# Design review: an antibody Fv against an Amycolatopsis GYD domain-containing protein

Target sequence: MPTYRVLVRGKFDRPTEAVRAKLLANAGAADLVFSETGALAYSRHLGGFSYRVVVEVEAGEDATQRAHDQAELMAMELLEREGYPYRDLTVSSTCMDDVKVNRR

Starting Fv: VH: EVQLQQSGPELVKPGASVKISCKASGYTSNNYQIHWVKQSHGKSLEWVGYTHPSTKKIGYNQKFKSKATLTLDNSSRTAYMELRSLTSEDSAVYYCVRLLLVDGESKEDYWGQGTTLTVSS VL: DIKMTQSPSSMYASLGERVTITCKASQGILGYVSWFQQKPGKSPKTLIYRSSNLLDGVPSRFSGSGSGQDYSLTISSLEYEDMGIYYCLQYVYKPLTFGAGTKLELK

Co-folded model of the target and the binder:
């Protein structure tokens, strides 16, 4: 099963003072590492965020899209569970199997 | 307190279209996903798709992409599902629901009451 | 599509009995499982999210557990009001998919 490192980026959408305080309380220990459970990272300016996750999907023509869909759902679940308002999600990825194969 | 109120039951003829509404109230934020679920006779549950008020994203189960159109009216906090070219196989109870979010402070049921659709010649 | 194989399809149990309902996913779903109860003619009521977290107002006799592909819902001591149909749902892969349901009836 191909493995993807997926990056979901977005912007915070007008968080309230209470939400900003919560975000700032949780900021600063940002982990920029891709993991199976995923990690949310953002600067203390609260302009935007990134979510990094490793996903495995079945091979096939739509494998990249399925990896993006999974990562996006995981990011949205985390943001909504924490009460963090968001907008403008974008998704990009690297297939780790392609990286291993393409040495030039 | 979060509440999802759906439009009433529909009895329609084959070939017609129907538009089911789902009004959200009691939210302190508009940042949530509204999912649509079809329950066929007895027990069979299927995910139709979702809308997201804040990001304006709409996603579909491929099975329903040609059957359903999901729309959203943010000014009224109402999500809509239009089902077209109705056949008897579309007869079901349709729910709107907030499946992906559980607010950690005050948690309530986030399922609409359901809309019964009967397609009969 | 992720297949959610729910077992049993139906069961009879006595008041006070410990009841366990299982769901097996066709691949790992990382704990993104919800459990809900539906009574005849009523809308579903969510009991558990993210595999093991109870919603407010859900009695503590309900619990969820599991990892990877294998998940379960347990009622530690069955009450009369617990009769109904129970469903699992995975919500990390599109399309979101449900188990076929478990009808729980009083013996």
């Amino acid at each position: 099963m191909p493995t993807y490192r997926v990056l979901v980026r977005g912007k915070f959408d007008r968080p309230t003072e209470a939400v900003r305080a919560k975000l700032l309380a949780n900021a600063g220990a940002a982990d920029l590492v891709f993991s199976e459970t995923g990690a949310l990272a953002y600067s203390r300016h609260l302009g935007g965020f990134s979510y990094r996750v490793v996903v495995e999907v079945e091979a096939g023509e739509d494998a990249t899209q399925r990896a993006h869909d999974q990562a996006e759902l995981m990011a949205m679940e985390l943001l909504e569970r924490e009460g963090y308002p968001y907008r403008d999600l974008t998704v990009s990825s690297t297939c780790m199997d392609d990286v291993k194969v393409n040495r030039r | 307190e979060v509440q999802l109120q759906q439009s009433g039951p529909e009895l329609v003829k084959p070939g017609a279209s129907v538009k089911i509404s789902c009004k959200a109230s009691g939210y302190t934020s508009n940042n949530y996903q509204i999912h649509w679920v079809k329950q066929s006779h007895g027990k069979s549950l299927e995910w139709v798709g979702y809308t997201h008020p804040s990001t304006k994203k709409i996603g579909y189960n491929q099975k329903f992409k040609s059957k359903a159109t999901l729309t959203l009216d943010n000014s009224s906090r109402t999500a809509y599902m239009e089902l077209r070219s109705l056949t008897s196989e579309d007869s079901a109870v349709y729910y709107c629901v907030r499946l992906l979010l559980v607010d950690g402070e005050s948690k309530e049921d986030y399922w609409g009451q359901g809309t019964t659709l009967t397609v009969s010649s | 599509d992720i297949k959610m194989t729910q077992s049993p399809s139906s069961m009879y149990a006595s008041l006070g009995e410990r009841v366990t309902i299982t769901c097996k996913a066709s691949q790992g779903i990382l704990g993104y499982v919800s459990w809900f109860q539906q009574k005849p003619g009523k809308s579903p009521k969510t009991l558990i999210y993210r595999s093991s977290n109870l919603l407010d107002g859900v009695p503590s006799r309900f619990s969820g557990s599991g990892s990877g592909q294998d998940y379960s819902l347990t009622i530690s001591s069955l009450e009369y009001e617990d009769m109904g149909i129970y469903y699992c749902l995975q919500y990390v892969y599109k399309p979101l998919t449900f188990g076929a349901g478990t009808k729980l009836e009083l013996k």

The site on this GYD domain-containing protein centers on a helix, where acidic D69, E72, E77 and E80 surround nonpolar L73, M74 and M76. It continues past target R81 into a loop carrying P85, Y86 and R87.

Binder residues are marked heavy or light, and numbering is sequential along each chain. All structures and binding outcomes here are computed predictions, not experimental measurements.

## 1. Light V92->M

Light V92, in CDR-L3, rests against target M74. Methionine is strongly disfavored by the calculation, so the starting Fv remains the working design. No reliable binding pose emerges, perhaps because the longer side chain lacks room.

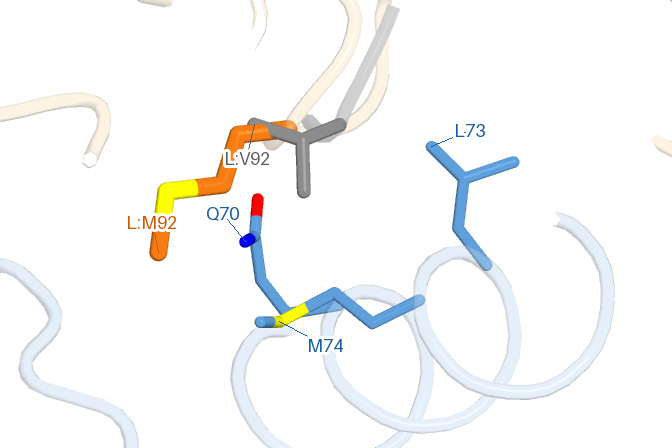
Light V92->M near target Q70, L73 and M74, with the old side chain gray, the new one orange and target residues blue. Throughout, dashed lines are the polar contacts of just the one model drawn; only those that persist from model to model count as bonds in the text.

## 2. Heavy Y32->L

Heavy Y32, in CDR-H1, only grazes target E80. The candidate comes out far ahead in the prediction and becomes the working design. Leucine makes no lasting target contact, so the contacts do not explain the gain.

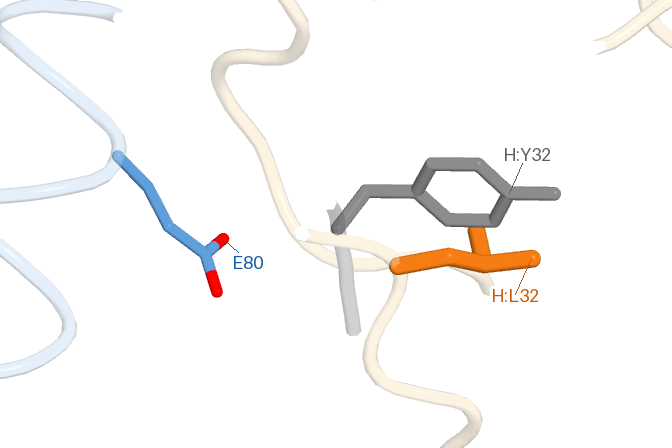
Heavy Y32->L beside target E80.

## 3. Heavy N31->I and light V92->L

Heavy N31 touches target E80 and Y86 and hydrogen-bonds to the backbone of Y84 and Y86; light V92 meets target M74. Computed binding goes down sharply. Isoleucine lies along the target loop without those hydrogen bonds, while leucine touches target Q70 and M74. Lost polar bonds or added bulk could be responsible.

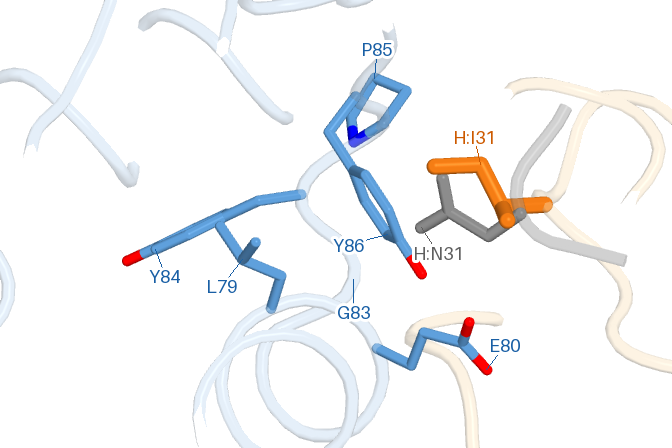
Heavy N31->I with target E80, Y84, P85 and Y86.

## 4. Light K94->R

Light K94, in CDR-L3, forms a salt bridge with target D69. The change is expected to hurt. Arginine keeps both the contact and the bridge, leaving the loss without a clear cause.

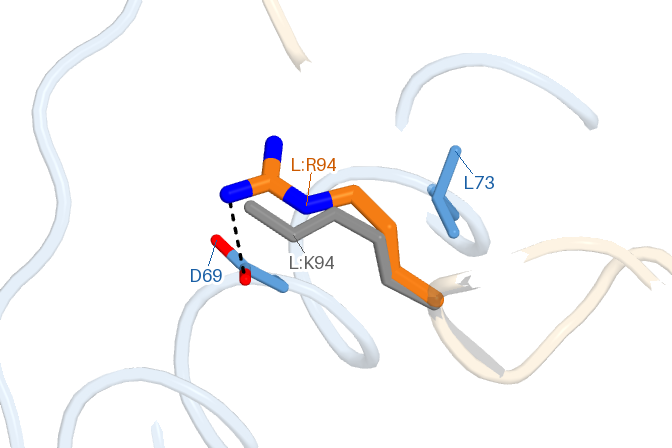
Light K94->R near target D69 and L73.

## 5. Heavy N31->V and light R50->G

Heavy N31 bonds to the target loop's backbone. Light R50, in CDR-L2, pairs with target E77 but sits near the like charge of target R81. This candidate falls behind in the prediction. Neither new residue holds a target contact, suggesting that the lost interactions outweigh any relief from repulsion.

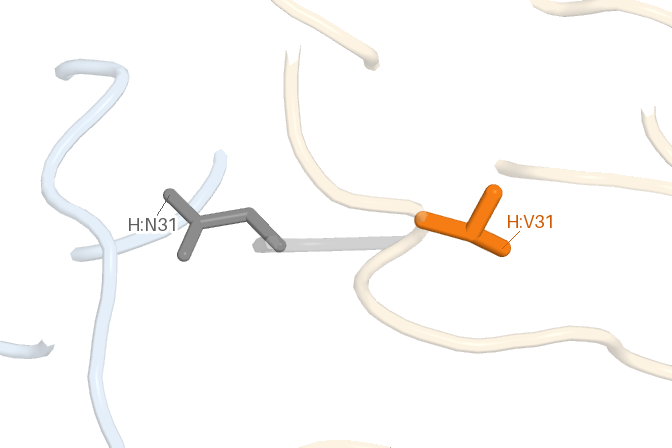
Heavy N31->V, with the old binder overlaid on the new pose and no target residue near enough to draw.

## 6. Heavy L32->Y and heavy D109->S

Neither heavy L32 nor heavy D109, in CDR-H3, has a steady target partner. The pair is favored by the calculation and is carried forward.

The restored tyrosine presses against target E80. Heavy Q33 gains a backbone hydrogen bond with target E80, heavy S54 bonds to target D13, and light L96 reaches target L73, while heavy N31 stops packing against target Y86. The working design now differs from the start only by heavy D109->S, which points to a benefit from serine. That benefit is presumably indirect, since serine makes no lasting target contact.

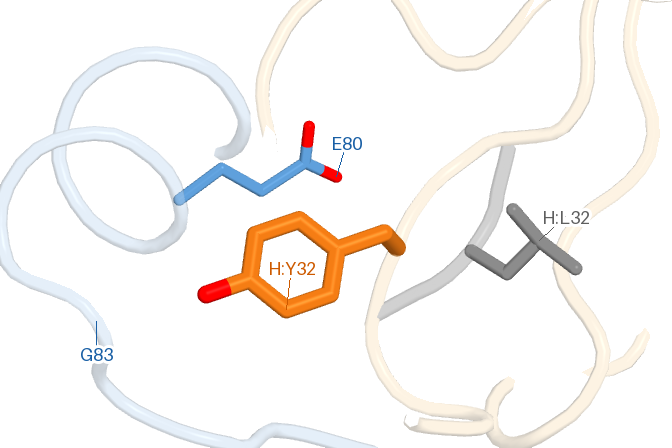
Heavy L32->Y with target E80 and G83.

## 7. Light L30->F and light Y91->I

Light L30 lies against target M74, and light Y91 against target E77. Together the changes are expected to hurt badly. The complex has no dependable pose; either altered shape might spoil the fit along the helix.

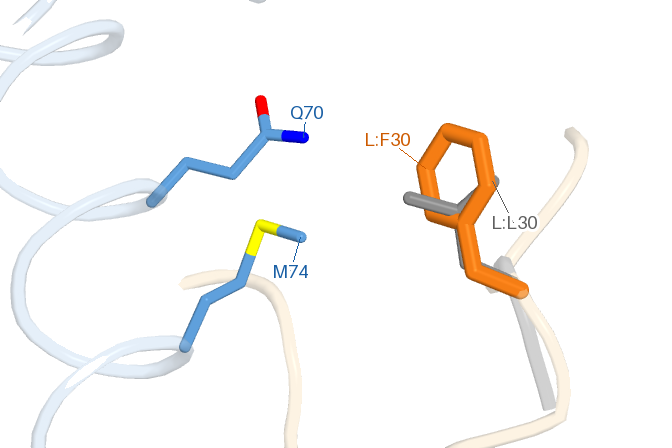
Light L30->F, overlaid on the earlier pose, near target Q70 and M74.

## 8. Heavy N31->R and light Y93->S

Heavy N31 now touches target P85, and light Y93 touches target Q70. Computed binding is essentially unchanged, and neither change is kept. Arginine retains target P85 and bonds to the backbone of target D13 and R14, though close to R14's positive charge. Serine only brushes the helix, and heavy Q33 loses its backbone bond with target E80. Gains and losses may cancel.

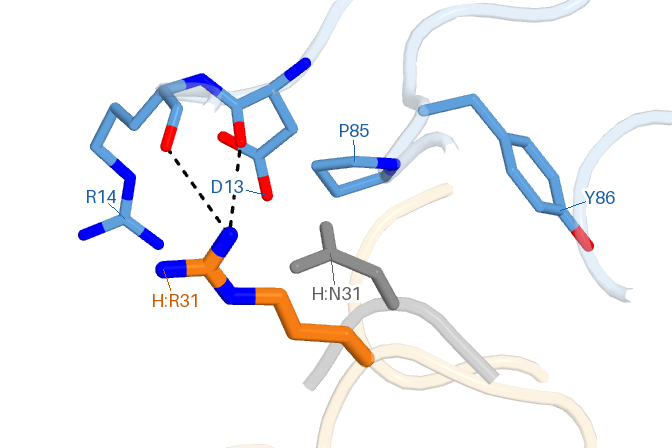
Heavy N31->R among target D13, R14, P85 and Y86.

## 9. Light V92->L and light L96->Y

These CDR-L3 residues contact target M74 and L73, respectively. The calculation disfavors the pair. The pose shifts: leucine meets target Q70 instead, tyrosine finds no stable partner, and CDR-H1 loses packing against target M76, E80 and P85, although contacts form elsewhere. The extra bulk may displace the Fv.

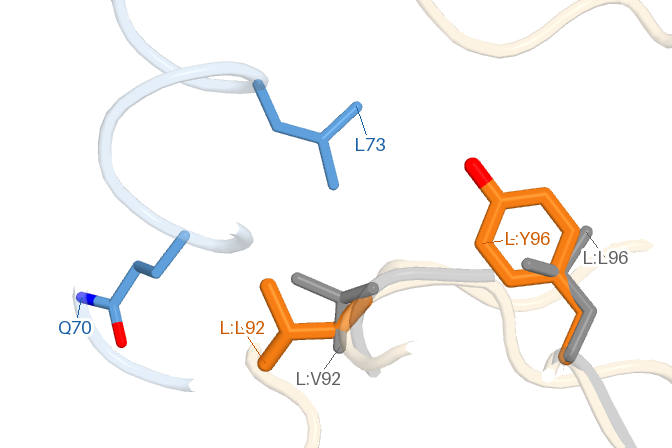
Light V92->L and L96->Y near target Q70 and L73, with the old binder overlaid on the new pose.

## 10. Heavy K57->F and light Y32->M

Heavy K57 forms a salt bridge with target E72 and touches L89; light Y32 covers target M74 and E77. The prediction puts this candidate far behind, with no trustworthy pose. Removing the charge pair, the aromatic cover or both is a plausible cause.

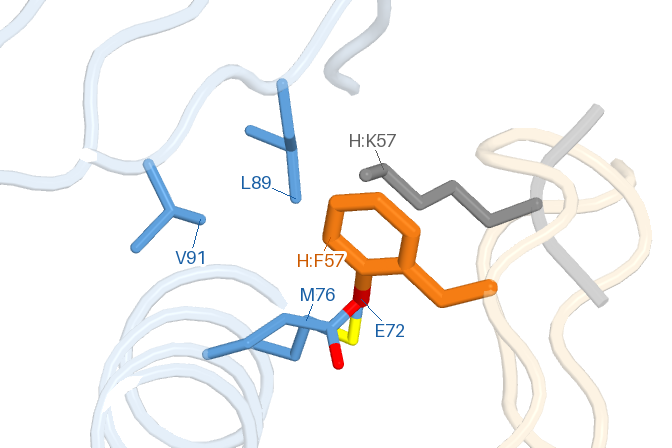
Heavy K57->F with target E72, M76, L89 and V91.

## 11. Heavy S54->I

Heavy S54, in CDR-H2, hydrogen-bonds to target D13. Computed binding goes up, and the change joins the working design. Isoleucine gives up that bond to lie against target R87, while light L96 loses touch with target L73. Nonpolar packing along arginine's long side chain may be worth more than the hydrogen bond.

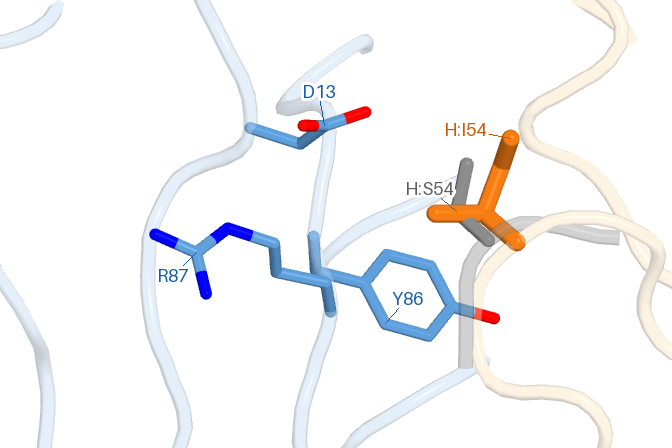
Heavy S54->I near target D13, Y86 and R87.

## 12. Heavy V102->L and light V92->L

Heavy V102, in CDR-H3, touches target R81 and G83; light V92 touches target M74. The pair is heavily disfavored by the calculation. Heavy L102 contacts target R81 and E82, and light L92 adds target Q70. Neither change is isolated, but every candidate enlarging light V92 has fallen behind, suggesting limited room there.

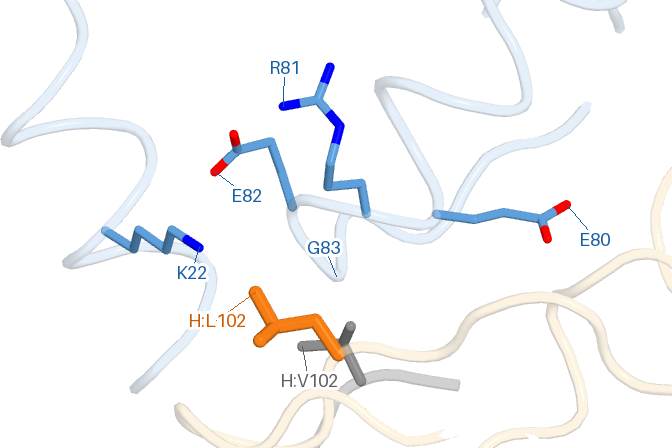
Heavy V102->L beside target R81, E82 and G83.

## 13. Heavy L100->D

Heavy L100, in CDR-H3, leans on target R81. Computed binding drops steeply, and no convincing pose remains. Aspartate could in principle pair with arginine, but it probably sacrifices nonpolar packing while bringing negative charge near target E77 and E80.

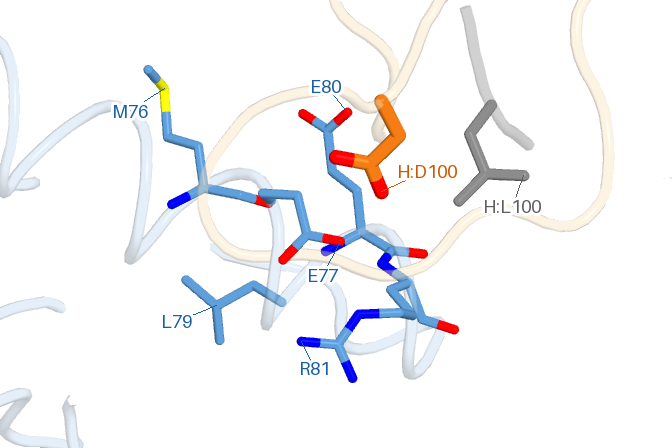
Heavy L100->D, overlaid on the earlier pose, near target E77, E80 and R81.

## 14. Light Y93->K

Light Y93 rests on target Q70. The prediction is about level, so tyrosine stays. Lysine keeps that contact, and light Q27 gains a hydrogen bond to target E58. The aromatic ring appears dispensable.

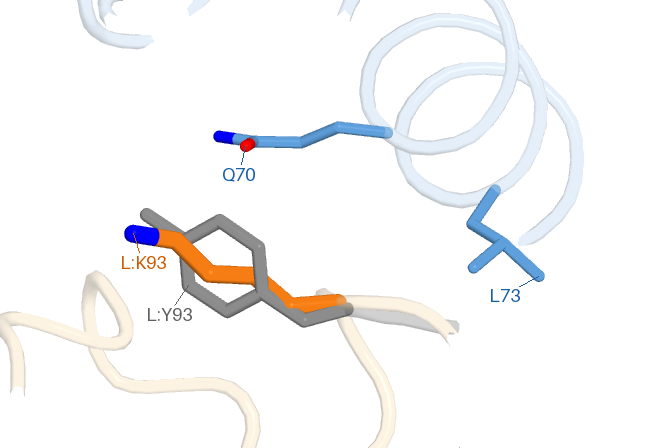
Light Y93->K with target Q70 and L73.

## 15. Heavy Y50->L and light Y93->R

Heavy Y50, in CDR-H2, contacts target M76, and light Y93 contacts target Q70. The calculation shows no real preference, and the working design stands. Leucine only skims target L73, while heavy K57 trades target L89 for M76. Arginine hydrogen-bonds to target Q70 and the backbone of E56, possibly offsetting lost packing.

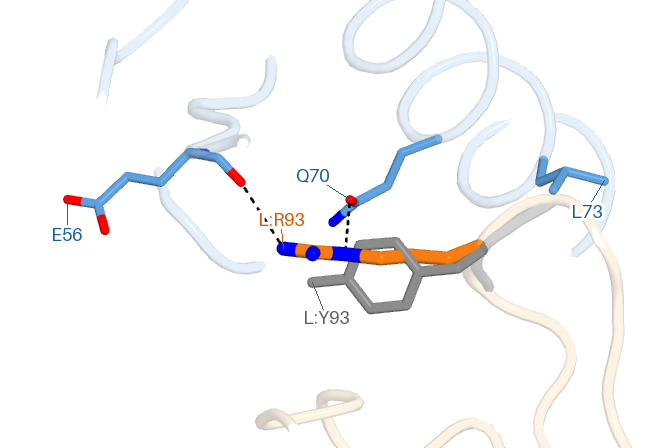
Light Y93->R near target E56, Q70 and L73.

## 16. Light Y93->F

This change removes the hydroxyl from light Y93, next to target Q70. It is expected neither to help nor to hurt, and is not adopted. Phenylalanine makes the same contact, so the hydroxyl seems to contribute little.

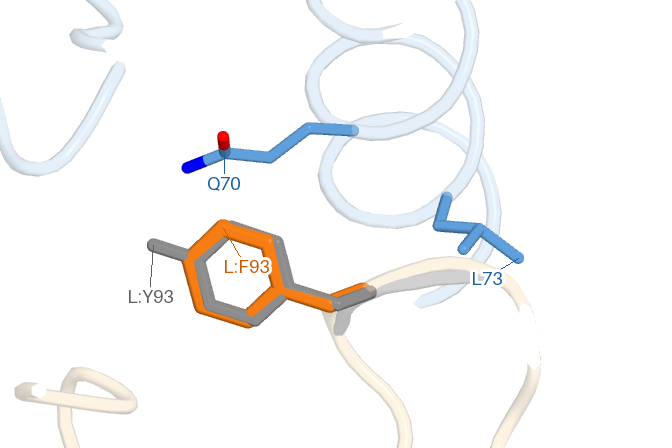
Light Y93->F beside target Q70 and L73.

## The resulting design and the target's preferences

The best design is candidate 11: VH: EVQLQQSGPELVKPGASVKISCKASGYTSNNYQIHWVKQSHGKSLEWVGYTHPITKKIGYNQKFKSKATLTLDNSSRTAYMELRSLTSEDSAVYYCVRLLLVDGESKESYWGQGTTLTVSS VL: DIKMTQSPSSMYASLGERVTITCKASQGILGYVSWFQQKPGKSPKTLIYRSSNLLDGVPSRFSGSGSGQDYSLTISSLEYEDMGIYYCLQYVYKPLTFGAGTKLELK

It carries heavy S54->I and heavy D109->S, with heavy Y32 restored. It comes out far ahead of the start in the prediction, with a confidently modelled interface.

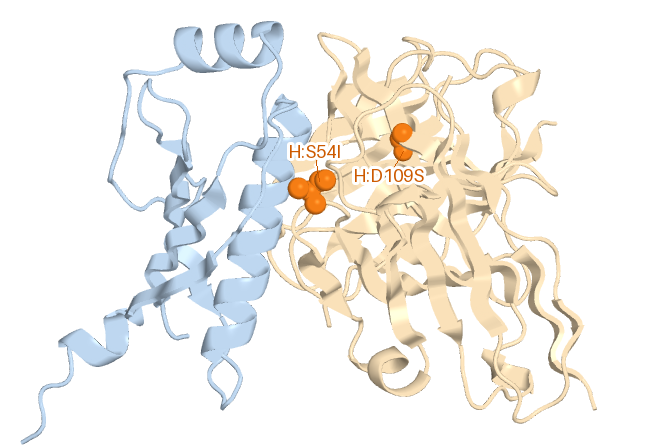
The final complex, with the target pale blue, the binder pale orange and side chains that differ from the start as orange spheres.

Along the target helix, the predictions favor lysines facing acids: light K94 at target D69, where even arginine does worse, and heavy K57 at target E72. Nonpolar and aromatic side chains at light L30, Y32 and V92 surround target M74, while heavy L100 and V102 pack against target R81.

Toward the loop, heavy Q33 hydrogen-bonds to target E80, and heavy N31 and H52 to target Y86. The predictions favor keeping these polar groups, with isoleucine at heavy 54 against target R87 and serine over aspartate at heavy 109. Light 93 tolerates varied side chains without a predicted gain.

The calculations argue against enlarging light V92 or placing an acid at heavy 100. Less certainly, because the changes come in pairs, they also disfavor nonpolar replacements for heavy N31, removing the charge of heavy K57 or light R50, replacing light Y32 or Y91, and adding bulk at light L30, light L96 or heavy V102.